# Changing a minibinder against a Rhodobacterales SPOR domain-containing protein

The target, a SPOR domain-containing protein from Rhodobacterales: MKASLSAEDAAVTAAIDAVSRQLSAAVTREVPADTIPKGTRLVQLGAFDSPEIAREQWDKLNRRFAVYLGSKDRVVQKATSGGRVFYRLRAMGFEDIADARRFCSALVSEKADCIPVVTR

The starting binder: QNLASEFHRLAFEIAEYDIDEDVAEELYDAYFTLDLDDPKDRKKFKKMMQDVLKEVKEAAKNQ

Predicted complex (target, then binder):
Amino acid sequence: MKASLSAEDAAVTAAIDAVSRQLSAAVTREVPADTIPKGTRLVQLGAFDSPEIAREQWDKLNRRFAVYLGSKDRVVQKATSGGRVFYRLRAMGFEDIADARRFCSALVSEKADCIPVVTR
Amino acid sequence: QNLASEFHRLAFEIAEYDIDEDVAEELYDAYFTLDLDDPKDRKKFKKMMQDVLKEVKEAAKNQ
């Protein structure tokens, strides 16, 4: 029995994963934060100095976590705290709090920040 | 313990209760914007976590 079959399967899997990441990035939907109904379960992935930086971080996270993030909508929300303007990076598309928690547990277990939140 | 781990555990609890959204979001924003390796910022963040934990415990009693 030759181990080359296992190596060939790994190479095909890697190629499929690369294409999947590419397609997920190409179809990213962004939902304006002010259109999201109150009480919507989201997750927060970070906070950044500009919307461009937030979107760059989304792309990095989506390359790393395409299985989880590729089906979610990107939300970039301007916020002010202590006179400081910043941009929250959030994800939308969760059925309930348990869904959001499972998503965040997966990211946190891989040392990525993720916080379940709810819109008010 | 690990401050990030404690924060994420608290954040999961906040999501279950009707906590004042301004207070919760202030804590979340601080986590991402403060330099938690700086002792002054770390102390400030720990105080914020303690304050929110009190609100979570109160909300849990009313469930």

Every structure and outcome here comes from a structure prediction model, and no binding was measured.

## Phenylalanine 7 to isoleucine, histidine 8 to aspartate

Q: What happens when these neighbours in the binder's first helix change together?

A: The mutant is predicted to bind much more weakly than the starting design. Phe7 lay against the target's Ile115, and His8 against its Val108. The mutant cannot be placed reliably. Losing two rings and adding a charge may spoil this hydrophobic contact, though neither change is tested alone.

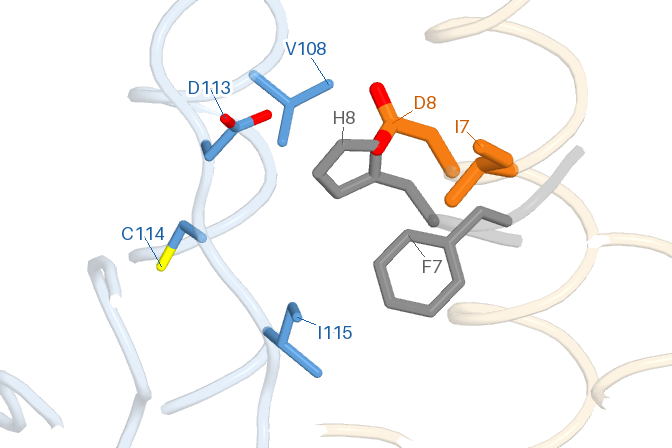
Phenylalanine 7 to isoleucine and histidine 8 to aspartate, overlaid on the earlier pose near Val108 and Ile115, with old side chains gray, new ones orange and target residues blue. Dashes in these pictures mark polar contacts in a single prediction; some don't hold up in repeat predictions, and the text doesn't count them.

## Phenylalanine 32 to histidine

Q: How does histidine fare at position 32, in the binder's second helix?

A: It scores below the starting design. Phe32 covered the target's strand from Gln44 to Ala47, along with Asp113 and Ile115. With histidine the binding mode is uncertain, perhaps because a smaller, polar ring suits this patch less well.

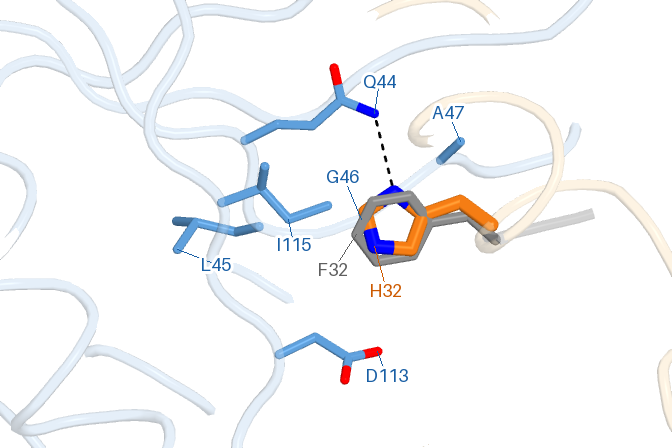
Phenylalanine 32 to histidine, beside target residues Gln44 to Ala47, Asp113 and Ile115.

## Glutamate 13 to arginine, aspartate 29 to lysine

Q: What follows from reversing a charge on each binder helix?

A: The predicted effect is strongly negative. Glu13 only grazed the target's Arg101, but Asp29 formed a salt bridge with its Arg88 and rested on its Phe86. No dependable complex emerges. Both new positive charges would lie near target arginines, so repulsion is a plausible cause.

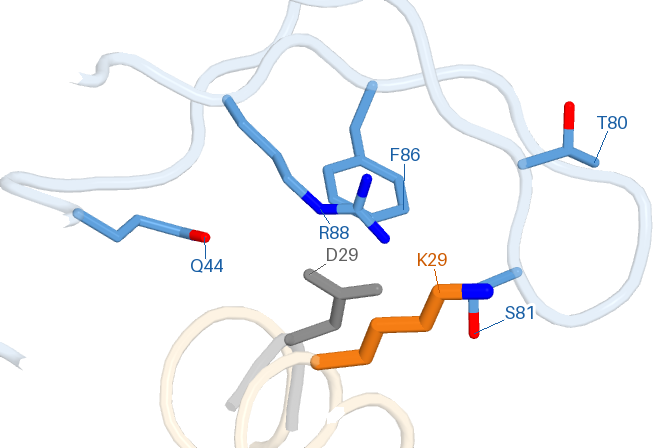
Aspartate 29 to lysine, near the target's Gln44, Phe86 and Arg88.

## Phenylalanine 32 to leucine

Q: What does leucine do at binder position 32?

A: It is predicted to impair binding severely. The ring's broad contact with the target's Gln44 to Ala47 gives way to an uncertain arrangement. Leucine is hydrophobic too, but in this version of the binder its smaller surface may be too little to hold the helix in place.

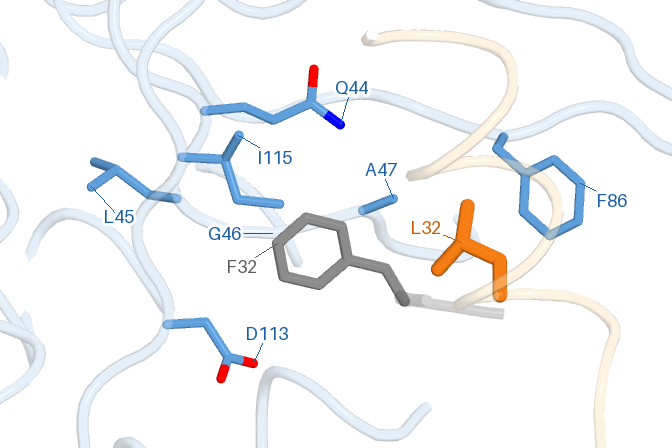
Phenylalanine 32 to leucine, near the target's Gln44, Gly46, Ala47 and Ile115.

## Alanine 11 to valine, glutamate 25 to valine, aspartate 29 to glutamate, phenylalanine 32 to valine

Q: How does the binder respond to these four changes across its helices?

A: It scores far below the starting design, with no trustworthy placement. Ala11 only brushed the target, but Glu25 paired with the target's Arg88 and Arg90, Asp29 also paired with Arg88, and Phe32 packed broadly. Valines remove a charge and a ring, and also favor helices poorly, so several causes are possible.

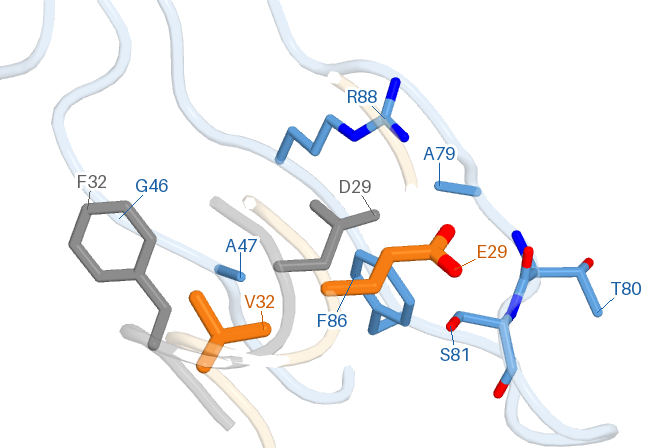
Phenylalanine 32 to valine and aspartate 29 to glutamate, overlaid on the earlier pose near the target's Gly46, Phe86 and Arg88.

## Isoleucine 19 to valine

Q: What comes of trimming this side chain in the loop between the binder's helices?

A: The mutant is predicted to bind more tightly and becomes the best design so far. Ile19's backbone hydrogen-bonded to the target's Arg120, whereas Val19 makes no lasting contact. Binder residues His8, Asp22 and Glu25 gain packing on the target's Asp113, Arg120 and Arg88 respectively, while the binder's Ala15 loses a backbone hydrogen bond to the target's Arg41. The benefit may be indirect, through a resettled loop.

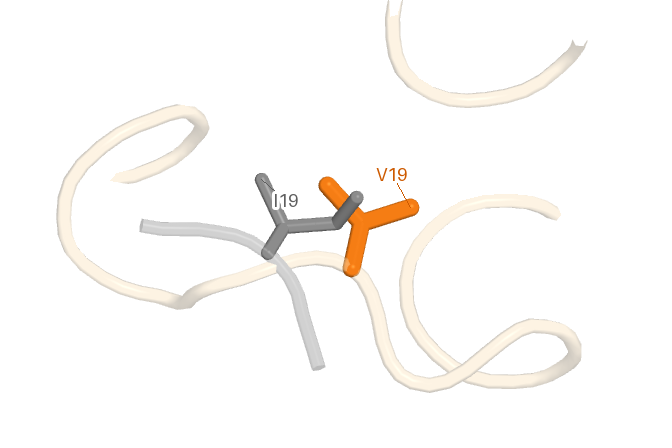
Isoleucine 19 to valine, with no target residue near enough to draw.

## Asparagine 2 to serine, alanine 15 to glutamate, glutamate 25 to asparagine, phenylalanine 32 to leucine

Q: What do these four changes do to the binder carrying Val19?

A: They are predicted to improve binding greatly, and all are carried forward. Position 2 makes no stable contact before or after. Ala15 touched the target's Ile97, whereas Glu15 forms salt bridges with its Arg41 and Arg120 and lies against its Val117. Asn25 gives up salt bridges but still rests on the target's Arg88 and hydrogen-bonds to its Arg90. Leu32 covers a smaller patch: the target's Gln44, Gly46, Asp113 and Ile115.

The binder's Phe12 and Val19 regain backbone hydrogen bonds to the target's Arg101 and Arg120 respectively, while the binder's His8 loses its packing. The new salt bridges may make Leu32 affordable, but no single change can take the credit.

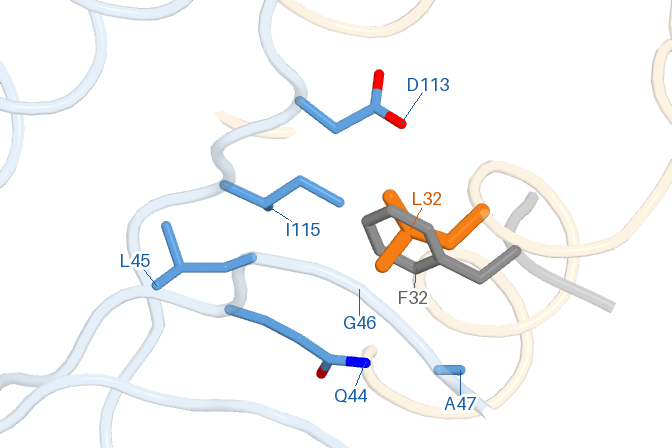
Phenylalanine 32 to leucine, among the target's Gln44, Gly46, Asp113 and Ile115.

## Alanine 4 to arginine

Q: What is the effect of arginine near the start of the binder's first helix?

A: It is predicted to be harmless, scoring about level with the best design so far, and is not kept. Neither Ala4 nor Arg4 engages the target consistently, which probably explains the tolerance.

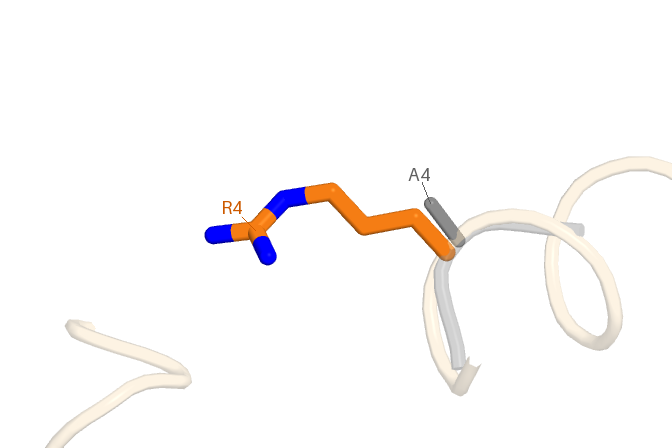
Alanine 4 to arginine, with no target residue close enough to show.

## Glutamate 16 to phenylalanine

Q: What happens when a ring replaces this acid in the binder's first helix?

A: The change is predicted to be very harmful. Glu16 formed a salt bridge with the target's Arg101, which Phe16 hardly reaches. Aromatic rings can stack on arginine, but here the charge pair seems to matter more.

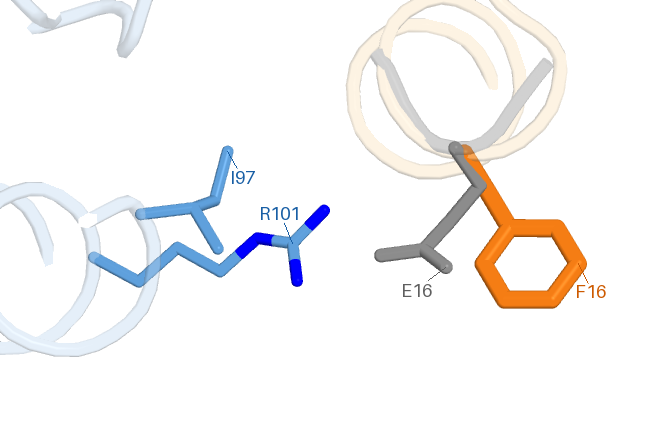
Glutamate 16 to phenylalanine, near the target's Ile97 and Arg101.

## Tyrosine 28 to methionine

Q: How does methionine perform at this position in the binder's second helix?

A: The mutant scores far below the best design so far. Tyr28 lay across the target's Ile115 and Val117, and with methionine the complex is poorly defined. A flexible chain may cover this hydrophobic strand less well than a flat, rigid ring.

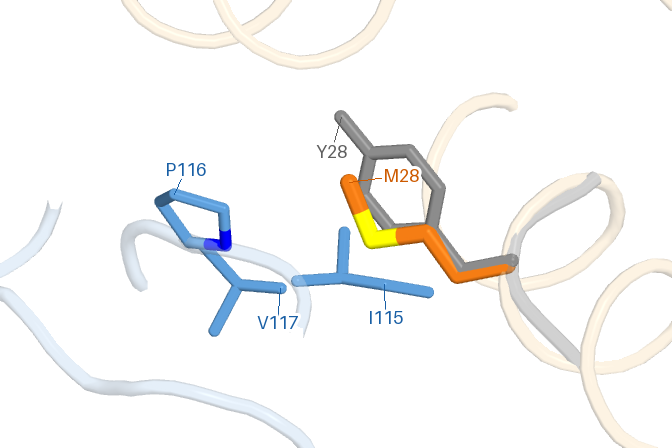
Tyrosine 28 to methionine, beside the target's Ile115, Pro116 and Val117.

## Aspartate 29 to glutamate

Q: What does lengthening the binder's acid at position 29 do?

A: It is predicted to impair binding sharply. Asp29 hydrogen-bonded to the target's Gln44, rested on its Phe86 and formed a salt bridge with its Arg88. Glutamate keeps the charge, yet no reliable pose is found. The extra carbon probably pushes the carboxylate out of position.

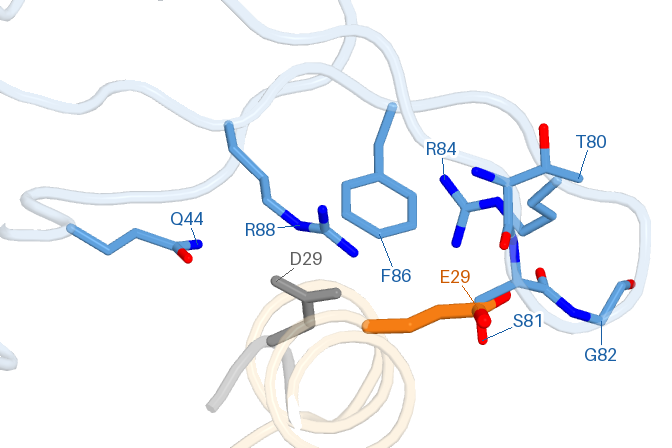
Aspartate 29 to glutamate, overlaid on the earlier pose near the target's Gln44, Phe86 and Arg88.

## Phenylalanine 12 to leucine, valine 19 to alanine, glutamate 21 to histidine, leucine 32 to valine

Q: How do these four changes along the binder play out?

A: The predicted effect is strongly negative, and the binder's placement is unresolved. Phe12 packed against the target's Arg101, Val19 and Glu21 hydrogen-bonded to its Arg120, and Leu32 sat by its Gly46. Three hydrophobic side chains shrink and an acid disappears, so the cause cannot be singled out.

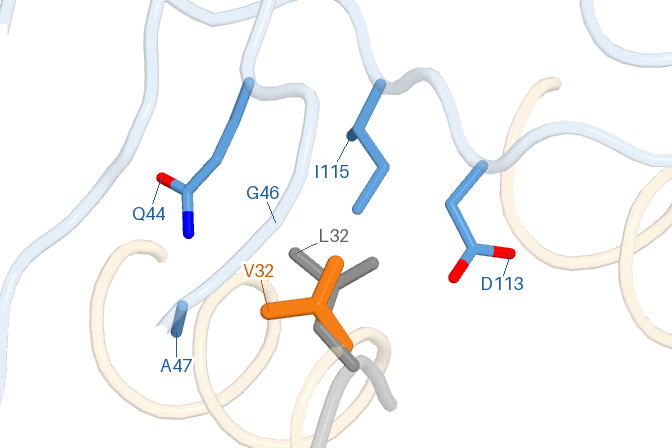
Leucine 32 to valine, near the target's Gln44, Gly46 and Ile115.

## Valine 19 to proline, aspartate 20 to leucine, glutamate 21 to arginine, tyrosine 31 to phenylalanine

Q: What results from changing the binder's loop and second helix this way?

A: The mutant is predicted to bind far more weakly, and no clear pose emerges. Asp20 and Tyr31 were marginal contacts, but Val19's backbone and Glu21 both hydrogen-bonded to the target's Arg120. Proline could distort the loop, and Arg21 could repel that target arginine. These possibilities are not tested separately.

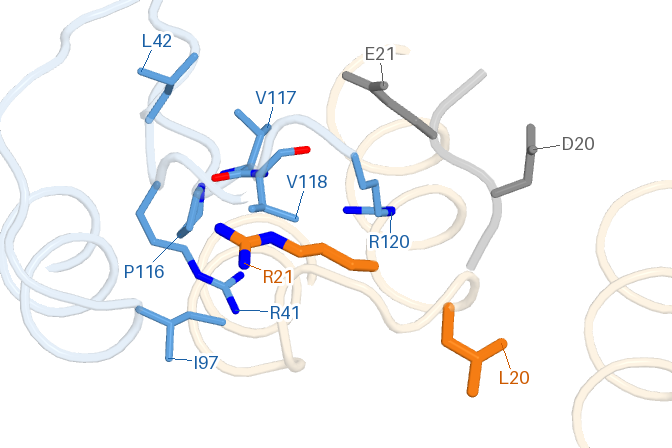
Glutamate 21 to arginine and aspartate 20 to leucine, overlaid on the earlier pose near the target's Arg41, Val117 and Arg120.

## Asparagine 25 to serine

Q: How does serine compare at binder position 25?

A: It scores far below the best design so far. Asn25 leaned on the target's Arg88 and hydrogen-bonded to its Arg90, while Ser25 only skims them. Serine is polar but probably too short, since the longer asparagine and glutamate both reached these arginines.

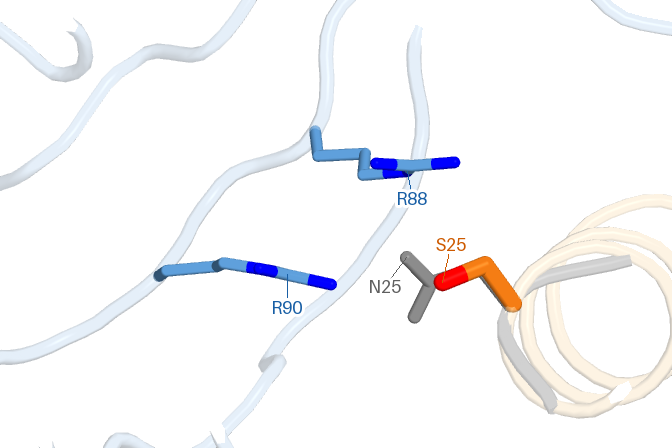
Asparagine 25 to serine, beside the target's Arg88 and Arg90.

## Glutamate 15 to serine, glutamate 21 to arginine, alanine 24 to isoleucine, leucine 32 to glutamine

Q: Where does this combination leave the binder?

A: It is predicted to be very harmful, leaving the complex uncertain. Glu15 and Glu21 both engaged the target's Arg120, which Ala24 only grazed, and Leu32 packed by the target's Ile115. Losing two acids, adding a positive charge and making position 32 polar could each contribute.

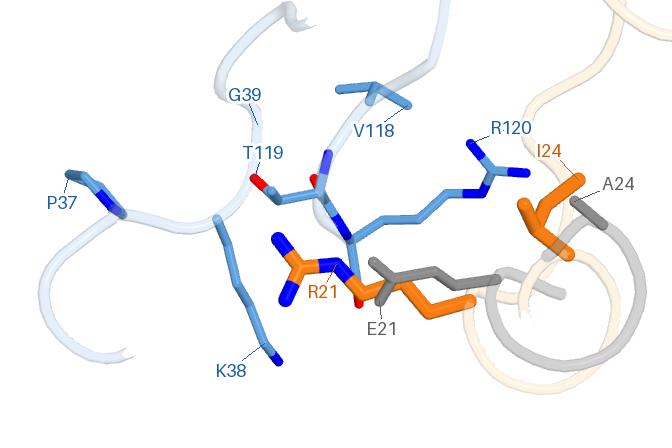
Glutamate 21 to arginine and alanine 24 to isoleucine, overlaid on the earlier pose near the target's Val118, Thr119 and Arg120.

## Aspartate 18 to glutamate, threonine 33 to phenylalanine

Q: What happens with a longer acid in the binder's loop and a ring on its second helix?

A: The pair is predicted to be helpful, giving a new best design so far. Thr33 touched only the target's Ala47, while Phe33 also reaches its Phe48 and Arg84. Glu18 largely lets go of the target's Arg120, Asp18's salt-bridge partner. The binder's Glu15 trades its bridge with the target's Arg41 for a hydrogen bond to the backbone of the target's Val118. The ring's wider packing is a plausible source of the gain, though it is not isolated.

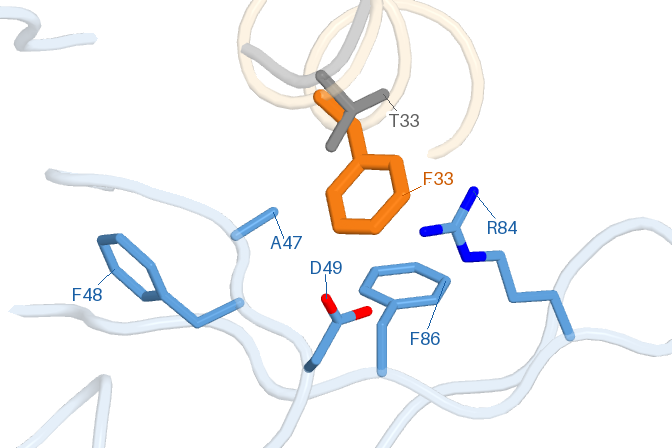
Threonine 33 to phenylalanine, near the target's Ala47, Phe48 and Arg84.

## Isoleucine 14 to threonine, glutamate 18 to tryptophan

Q: What do these changes to the binder's first helix and loop bring?

A: The mutant is predicted to bind much more weakly. Both old residues were only in glancing contact with the target's Arg120. Thr14 has no stable partner, while Trp18 packs widely, including on the target's Arg41, Ile97 and Val117. However, the binder shifts, breaking Glu15's salt bridge to Arg120 and the bonds from Phe12 and Glu16 to the target's Arg101. The new packing apparently cannot repay those losses.

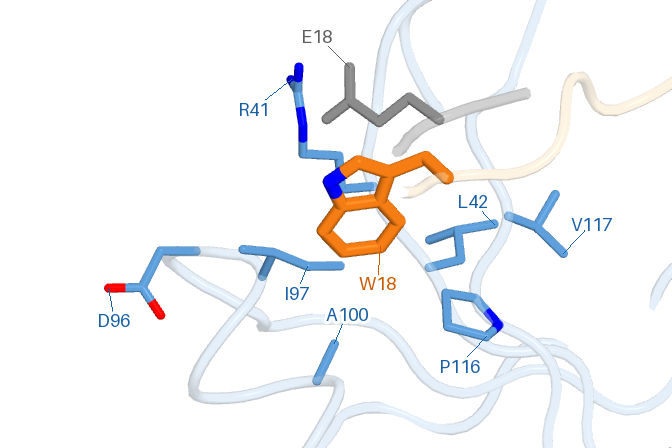
Glutamate 18 to tryptophan, with the old binder overlaid on the new pose near the target's Arg41, Ile97 and Val117.

## Leucine 32 to alanine

Q: What does alanine do at binder position 32?

A: The predicted effect is strongly negative. Leu32 covered the target's Gln44, Gly46, Asp113 and Ile115, while Ala32 touches only its Ala47. The binder's Glu18 gains packing on the target's Arg120, but a methyl group probably leaves too much of the Gly46 patch unfilled.

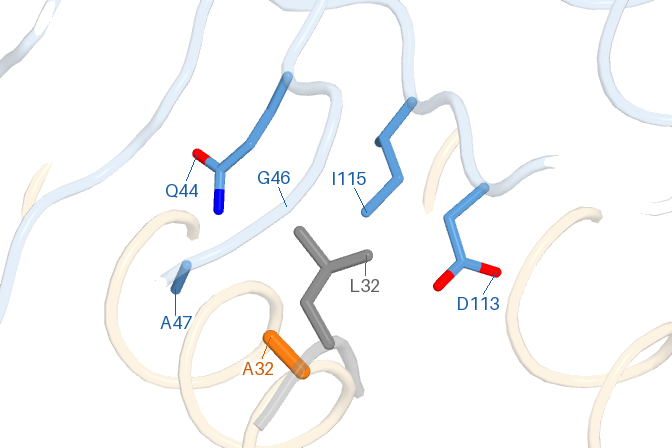
Leucine 32 to alanine, near the target's Gly46, Ala47 and Ile115.

## What this target wants from a binder

The best design overall carries Ser2, Glu15, Glu18, Val19, Asn25, Leu32 and Phe33. It has a confidently modelled interface and is predicted to bind much more tightly than the starting design.

Its sequence: QSLASEFHRLAFEIEEYEVDEDVANELYDAYLFLDLDDPKDRKKFKKMMQDVLKEVKEAAKNQ

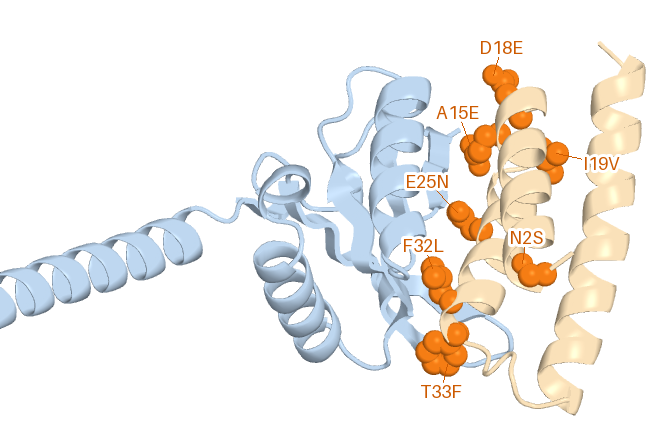
The final complex, with the target pale blue, the binder pale orange and side chains that differ from the start as orange spheres.

The predictions favor acidic and polar groups facing the target's arginines. Binder residues Glu15 and Glu21, with the backbone of Val19, hold the target's Arg120. The binder's Glu16 and Phe12 engage the target's Arg101. The target's Arg88 and Arg90 are met by Asn25, and Arg88 also by Asp29. Length matters at both positions, since Ser25 and Glu29 each fare badly.

They also favor sizeable hydrophobic side chains over the target's strands: the binder's Phe7 and Tyr28 on the target's Ile115, Tyr28 also on its Val117, and Phe33 by its Ala47 and Phe48. Position 32 needs hydrophobic bulk over the target's Gly46, although leucine succeeds there only alongside other changes.

The predictions argue against small or polar residues at position 32, against losing Glu16 or the ring of Tyr28, and against added bulk that displaces existing salt bridges. Positive charges facing the target's arginines also look unfavorable, though they appear only in combined mutants.